Scientist: The target is the ATP-dependent Clp protease adapter protein ClpS, from bacteria.
Target sequence: MATEPGQHRGTAILEREEARDAKPPRWKVVLLNDDYTTMEFVIHVLKSYFHKSHAEATELMLTVHEQGSAVAGVYSRDIAETKVAQVQAAATAEGHPLRCRAEPE
Starting nanobody, the first reference, with both chains numbered sequentially: QVQLVESGGGLVQAGGSLRLSCAASGSTSRLWLMGWYRQAPGKQRDFLAVIDSDGNTTYADSVKGRFTISRDNAKNTAYLQMNSLKVEDTAVYYCAAALEGGPMRLYWGQGTQVTVSS

This is the structural model for those sequences.
Amino acid sequence: MATEPGQHRGTAILEREEARDAKPPRWKVVLLNDDYTTMEFVIHVLKSYFHKSHAEATELMLTVHEQGSAVAGVYSRDIAETKVAQVQAAATAEGHPLRCRAEPE
Amino acid sequence: QVQLVESGGGLVQAGGSLRLSCAASGSTSRLWLMGWYRQAPGKQRDFLAVIDSDGNTTYADSVKGRFTISRDNAKNTAYLQMNSLKVEDTAVYYCAAALEGGPMRLYWGQGTQVTVSS
């Protein structure tokens, strides 16, 4: 999809009838619950890779546990795929089976 | 391995206050998180507040400013001070806990009823 110079910034413009042409789709990065990854490691991941405050990370970690998954952030596709790779590499390095995926919003 | 017993529930008028307690026993040497949830009839269980062993707290937006969580590490006990209670706060209140270094698992108490009358 070609990008036009000088566009991009008004959300009101993107909500008009021409909005079909404006925005690439956004991608959710989702953390998944498992029975082995520690809660402390999930908080660490949310703070380190998703820039959550301690309070935000704690609440999201509890959501992962209770709901089976939680959205850690929403990004362009390339950034979302990079976040997934970073999380999976960190989990492997620390010996956790934590899973993370990107999916369209 | 961890047992949680809530107390302090009951009937209270709107605008009033109530203090809940949760005592942990059993294998508590690694007790890290203690927190409170509630469940109203026909609704999903809602997160309210959690406190870690260093005293860092997290609150749900719905109760921020009205509820205060605290803990006494020597007694393995957490408290929920509930002020300015509203009828919509009526629910069963559950204590929850997590152990440091353990898997993603919460331990739960049996719940204590809080009923707020208008």

Colleague: The structures and the outcomes here are both computed: each effect is a structure prediction model's score for the interface, and no experiment has confirmed any of them.

Scientist: Take L99V first. L99 is in the binder's CDR3 and only grazes the target's E40. Does the mutation confer improved recognition of the target?

Colleague: No, predicted recognition is unaffected, so the reference stays as it is. V99 has no lasting contact with the target. Since L99 was hardly engaged to begin with, trimming it probably costs little.

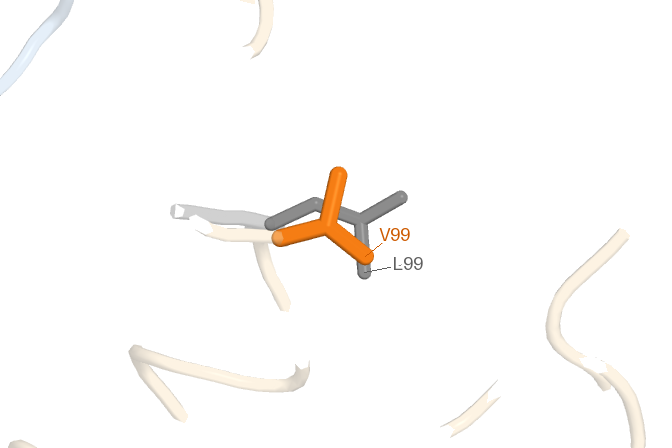
Close-up of L99V, with the old side chain in gray and the new one in orange; target residues would be blue, but none is close enough to be drawn. Here and below, any dashes link polar atoms that lie close in one sampled model; a bond that most other predictions lack is treated as absent in the text.

Scientist: Next is L106F, near the end of CDR3. L106 sits against the target's M39, L62 and H65. Would this mutant hurt the binder's grip?

Colleague: No, binding is predicted to hold steady, and the reference keeps L106. F106 rests against the same three target residues. Both side chains are large and nonpolar, which probably explains why one can stand in for the other.

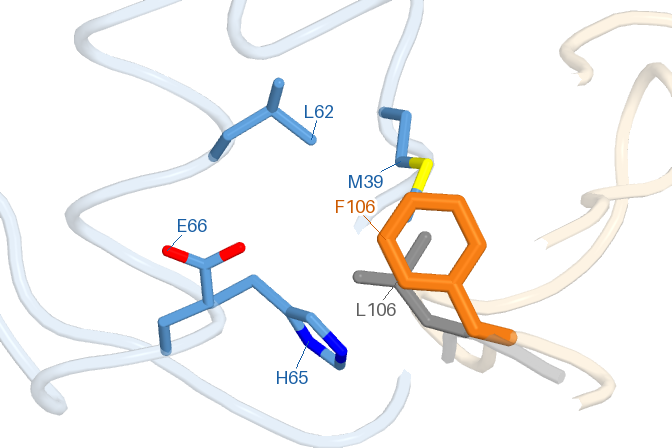
Close-up of L106F with the target's M39, L62, H65 and E66.

Scientist: Now a triple mutant, L33K + T58V + L99K. In the reference, L33 in CDR1 brushes the target's M61, T58 in CDR2 lies against A55, and L99 grazes E40. If it isn't too much trouble, could you let me know whether this is likely to hurt the interaction?

Colleague: Yes, it likely hurts it, according to the model, so the reference is unchanged. None of the three new side chains is placed with any confidence. Two nonpolar residues become charged, which may be costly, but the mutations came together and the blame can't be divided among them.

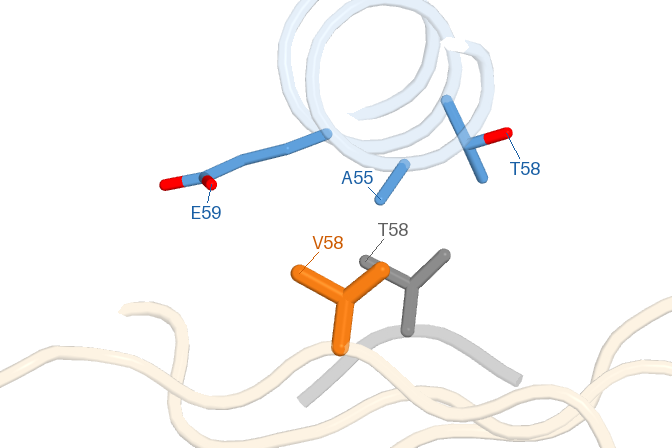
Close-up of T58V with the target's A55, T58 and E59.

Scientist: Back to position 106, with L106I. The leucine still contacts the target's M39, L62 and H65. Does isoleucine improve recognition?

Colleague: No, predicted recognition worsens, and L106 stays. The model can't settle where I106 sits. Isoleucine is as greasy as leucine and about the same size, so the likelier problem is shape: it branches right next to the backbone, and leucine branches one carbon further out.

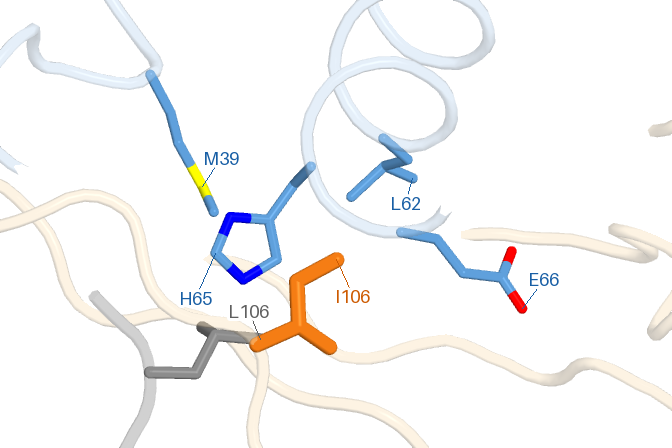
Close-up of L106I with the target's M39, L62, H65 and E66.

Scientist: And L106K, which puts a charge in place of that same leucine, beside M39, L62 and H65 of the target. Would it weaken the grip?

Colleague: Yes, it is predicted to weaken binding, and the reference stands. K106 has no reliable position in the model. A positive charge is probably a poor replacement for a nonpolar side chain that sits against the target's M39 and L62.

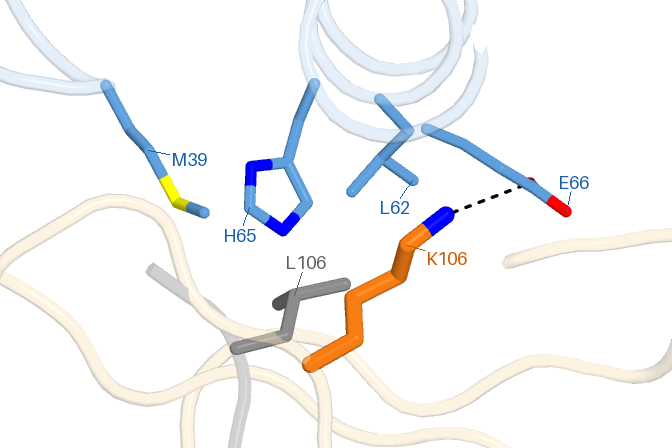
Close-up of L106K with the target's M39, L62, H65 and E66.

Scientist: Then T58M, in CDR2. T58 lies against the target's A55, a small residue on a helix. Is this one likely to hurt the interaction?

Colleague: Yes, the model expects harm, so T58 is kept. It offers no trustworthy placement for M58. Methionine is longer and greasier than threonine, and there may not be room for it beside A55.

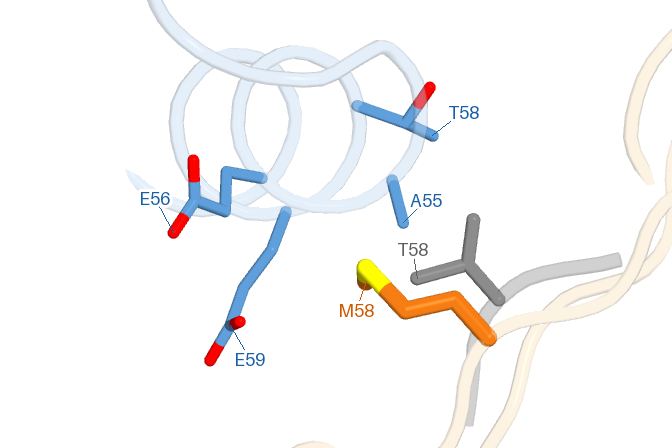
Close-up of T58M with the target's A55, E56, T58 and E59.

Scientist: Consider E100Q, in CDR3. E100 is close to the target's E40, so two negative charges face each other. Does the mutation confer improved recognition?

Colleague: Yes, recognition is predicted to improve, and the E100Q mutant becomes the reference. Q100 makes only slight contact with E40. Glutamine is nearly the same size as glutamate but neutral, so the gain probably comes from removing a repulsion and not from a new bond.

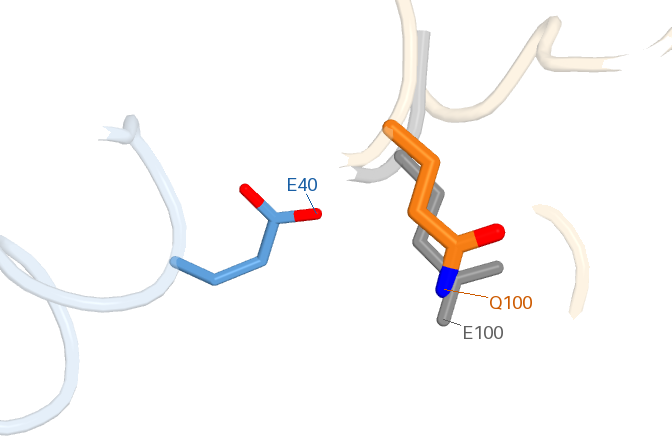
Close-up of E100Q with the target's E40.

Scientist: With Q100 in place, L106F can be asked again. L106 now contacts the target's M39, L62 and H65, and its backbone also hydrogen-bonds to H65. Would phenylalanine hurt the grip this time?

Colleague: No, the prediction is again that binding holds steady, and the reference keeps L106. F106 covers the same three residues, though the backbone bond to H65 is no longer seen. Elsewhere, the binder's T58 now meets the target's T58, and the binder's M104 reaches M61. Those additions may offset the lost bond.

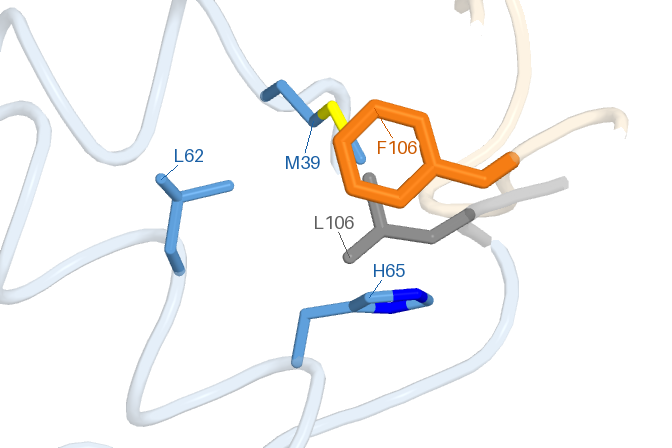
Close-up of L106F in the E100Q reference, with the target's M39, L62 and H65.

Scientist: What about G101L, also in CDR3? G101 has no side chain, but its backbone hydrogen-bonds to the target's E40. Is the mutation likely to hurt the interaction?

Colleague: Yes, it likely does, by the model's estimate, so G101 remains. L101 makes no lasting contact with the target, and the bond to E40 is gone. A bulky, nonpolar side chain is probably unwelcome where there was none, next to a charged residue.

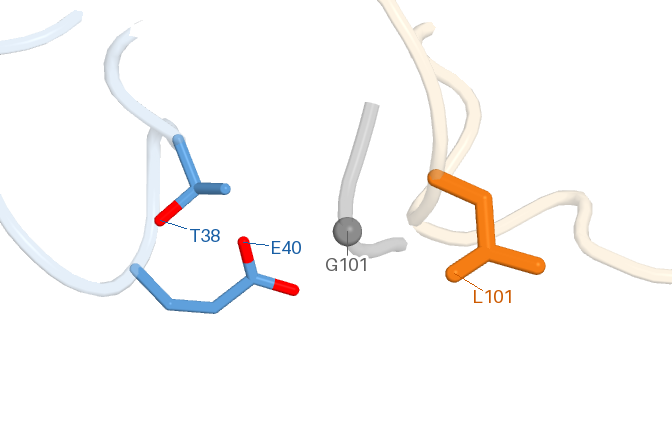
Close-up of G101L with the target's T38 and E40.

Scientist: T58Y returns to CDR2, where T58 still sits against the target's A55. Does tyrosine improve recognition?

Colleague: No, predicted recognition worsens by a wide margin, and the reference is unchanged. Y58 can't be placed with confidence. Tyrosine is far larger than threonine, so crowding is the likely reason, as it may be for T58M.

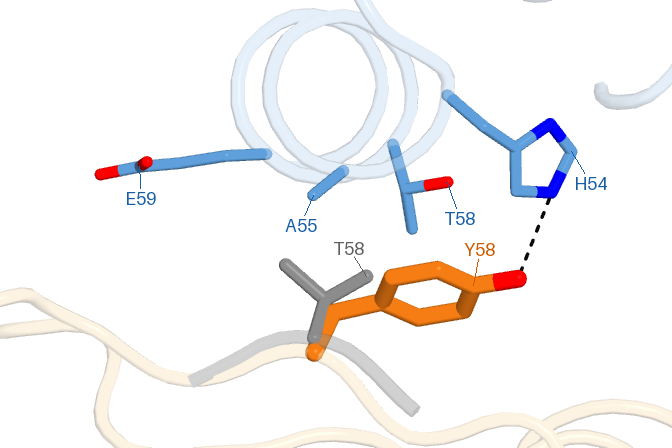
Close-up of T58Y with the target's H54, A55, T58 and E59.

Scientist: Now P103G, in CDR3. P103 lightly touches the target's D35, Y36 and T37, all in a loop. Would this mutant hurt the binder's grip?

Colleague: No, it is predicted to improve it, and by a large step, so P103G joins E100Q in the reference. G103 still touches that loop only lightly, though its reach extends to T38 and M39. The neighboring M104 gains D34 and M61 and gives up V42. Glycine is much more flexible than proline, which may let this stretch of CDR3 settle better against the target.

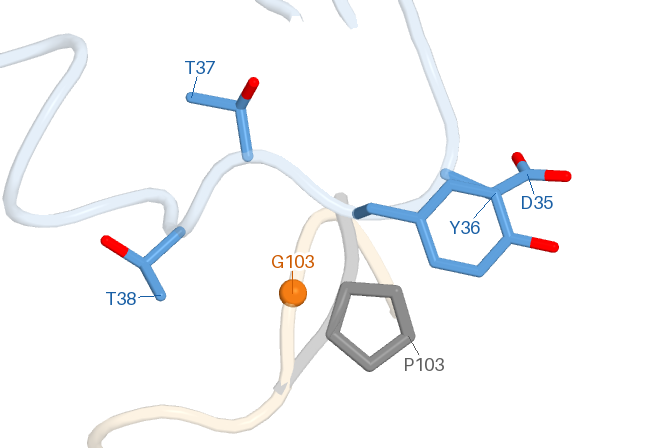
Close-up of P103G with the target's D35, Y36, T37 and T38.

Scientist: In this new reference, L106 contacts the target's M39 and H65. If L106V shortens it, is that likely to hurt the interaction?

Colleague: Yes, and severely, on the model's reckoning, so L106 stays. V106 keeps H65 but loses M39. M104 also lets go of D34 and of its backbone-to-backbone hydrogen bond with T37. Valine is smaller than leucine and, like isoleucine, branches beside the backbone; either trait could explain the loss.

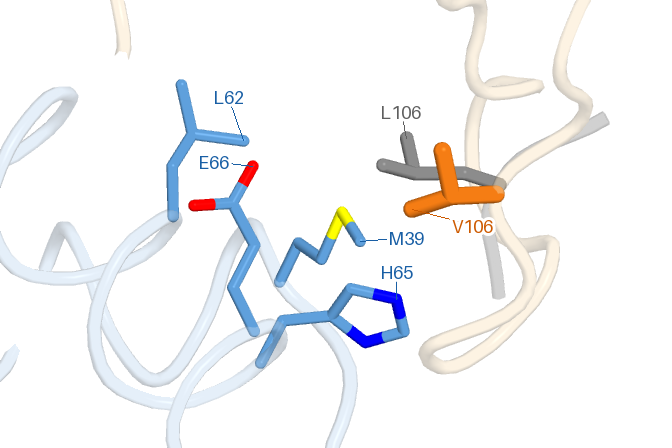
Close-up of L106V with the target's M39, L62, H65 and E66.

Scientist: Here is another triple: W32Y + N56D + M104Q. W32 in CDR1 sits on the target's M39, E40 and I43. N56 in CDR2 lies against H54. M104 in CDR3 nestles among D34, M39, M61, V64 and H65, with backbone hydrogen bonds to T37 and H65. Does the combination improve recognition?

Colleague: No, predicted recognition worsens greatly, and none of the three is carried forward. Y32 keeps only E40, and D56 just skims H54. Q104 hydrogen-bonds to N33 and to the backbone of D34, and keeps M39 and the backbone bond to H65, but it loses M61, V64 and the bond to T37. Swapping a nonpolar side chain for a polar one at 104 may matter most, though the three can't be separated here.

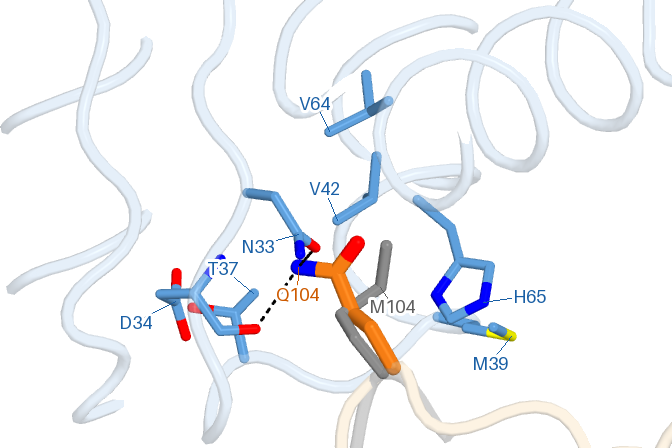
Close-up of M104Q with the target's N33, D34, T37, M39, V42, V64 and H65.

Scientist: W32Y comes up again, now as W32Y + A98G + G101S. W32 contacts the target's M39, E40 and I43, A98 in CDR3 rests on M39, and the backbone of G101 hydrogen-bonds to E40. Would this mutant hurt the grip?

Colleague: No, it is predicted to improve it, and all three mutations enter the reference. Y32 holds on to M39, E40 and I43. G98 only skims M39, and S101 swaps the bond to E40 for a light touch on T38. Around them, L33 now sits against M39, G103 forms a backbone-to-backbone hydrogen bond with D35, and M104 regains V42 while losing D34 and its bond to T37. Tyrosine is aromatic like tryptophan, which may be why it can cover the same patch, but no single mutation can claim the gain.

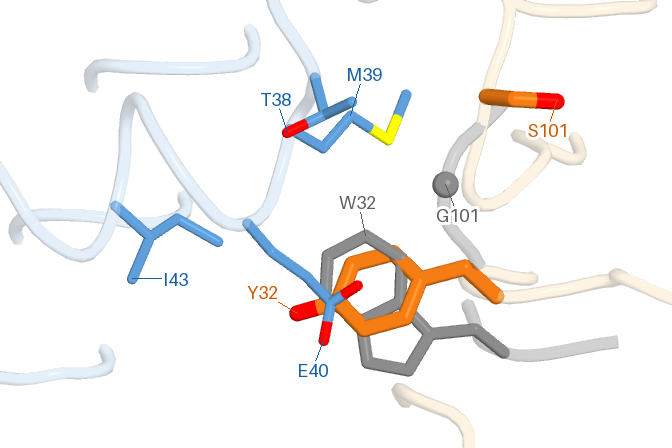
Close-up of W32Y and G101S with the target's T38, M39, E40 and I43.

Scientist: Then T57P, in CDR2. T57 has no lasting contact with the target. Is the mutation likely to hurt the interaction?

Colleague: No, the model says it should actually help, so P57 joins the reference. It has no lasting contact with the target either, so the contacts don't explain the gain. Proline is the more rigid residue and might steady the loop, but that is only a guess.

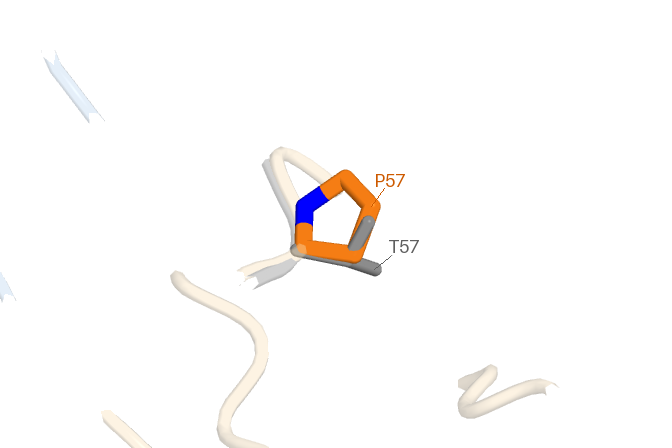
Close-up of T57P; no target residue is close enough to be drawn.

Scientist: Proline could also go in at 106. In the current reference, L106 contacts the target's L62. Does L106P confer improved recognition?

Colleague: No, recognition is predicted to be far worse, and L106 stays. The model finds no dependable position for P106. Proline is smaller than leucine and restricts the backbone, so it probably can't fill the same role.

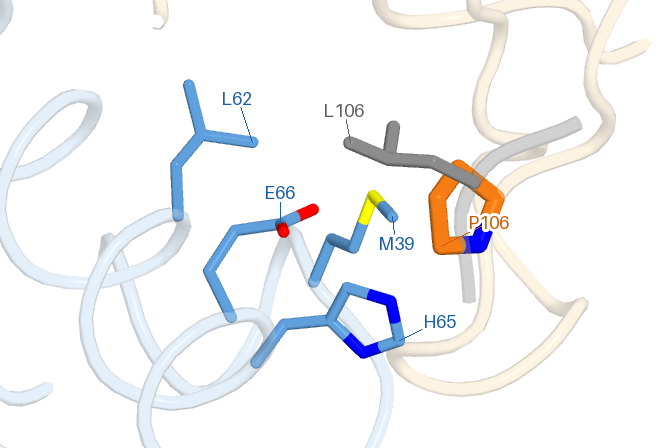
Close-up of L106P with the target's M39, L62, H65 and E66.

Scientist: And N56S? N56 now only skims the target's H54. Would the smaller serine weaken the grip?

Colleague: Yes, predicted binding is weaker, and N56 is kept. S56 skims H54 just as N56 did, so the contacts don't account for the drop.

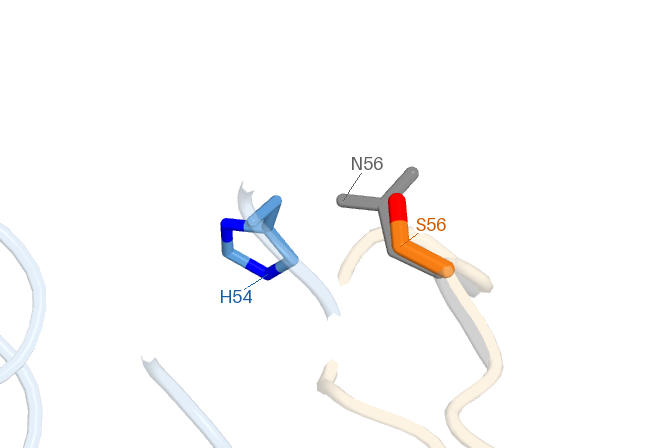
Close-up of N56S with the target's H54.

Scientist: What of L33W, in CDR1? L33 sits against the target's M39. Is tryptophan there likely to hurt the interaction?

Colleague: Yes, the model predicts serious harm, so L33 remains. W33 has no settled place. Tryptophan is much bulkier than leucine and probably doesn't fit in the space L33 occupies.

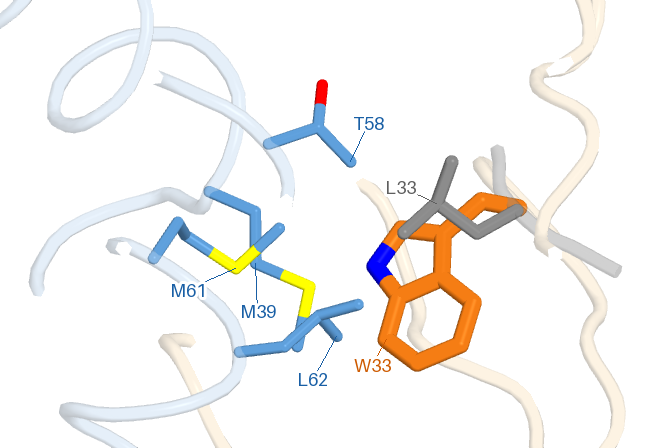
Close-up of L33W with the target's M39, T58, M61 and L62.

Scientist: So which design is best overall?

Colleague: The current reference, which carries W32Y, T57P, A98G, E100Q, G101S and P103G. It is predicted to be far better than the starting nanobody, and the model is confident in its interface.
Final design: QVQLVESGGGLVQAGGSLRLSCAASGSTSRLYLMGWYRQAPGKQRDFLAVIDSDGNPTYADSVKGRFTISRDNAKNTAYLQMNSLKVEDTAVYYCAAGLQSGGMRLYWGQGTQVTVSS

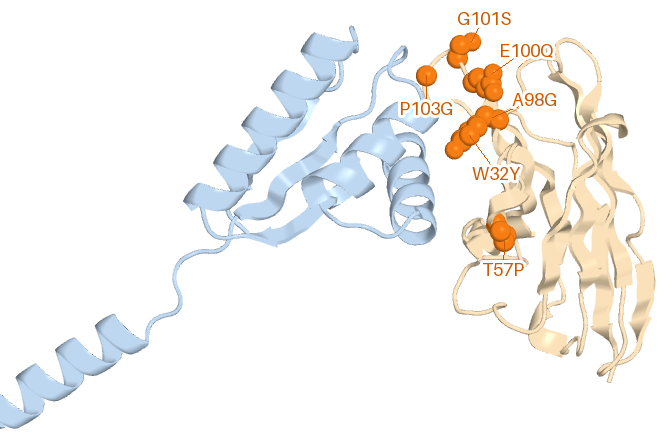
The whole final complex, target in pale blue and binder in pale orange, with the side chains that differ from the start as orange spheres.

Scientist: What does this target want from a binder?

Colleague: The predictions favor a nonpolar core on the target's helices. M104 is at its center, touching N33, M39, V42, M61, V64 and H65. The one mutant that made it polar did far worse, though two other mutations came with it. L106 reaches L62 and needs a large nonpolar side chain that doesn't branch beside the backbone: phenylalanine matched leucine in earlier references, while isoleucine, valine, lysine and proline all lost.

Scientist: And around that core?

Colleague: An aromatic residue at 32 covers M39, E40 and I43, and tyrosine is at least compatible with a strong design. L33 adds to the contact with M39, and tryptophan is too much there. The framework's Y37 hydrogen-bonds to E66, F47 covers E59 and L62, V50 also meets L62, and D52 hydrogen-bonds to H54; none of these four was varied. T58 should stay small beside A55, since methionine and tyrosine both did worse.

Scientist: What should a designer avoid?

Colleague: Negative charge near E40, since neutral glutamine at 100 is favored over glutamate. Bulk at 101 also looks unwise: leucine lost there, while serine was tolerated as part of a winning combination. At 103, flexible glycine is strongly favored over proline. Proline did help at 57, away from the contacts, so its value depends on where it goes. N56 is best left alone, although the contacts don't show why.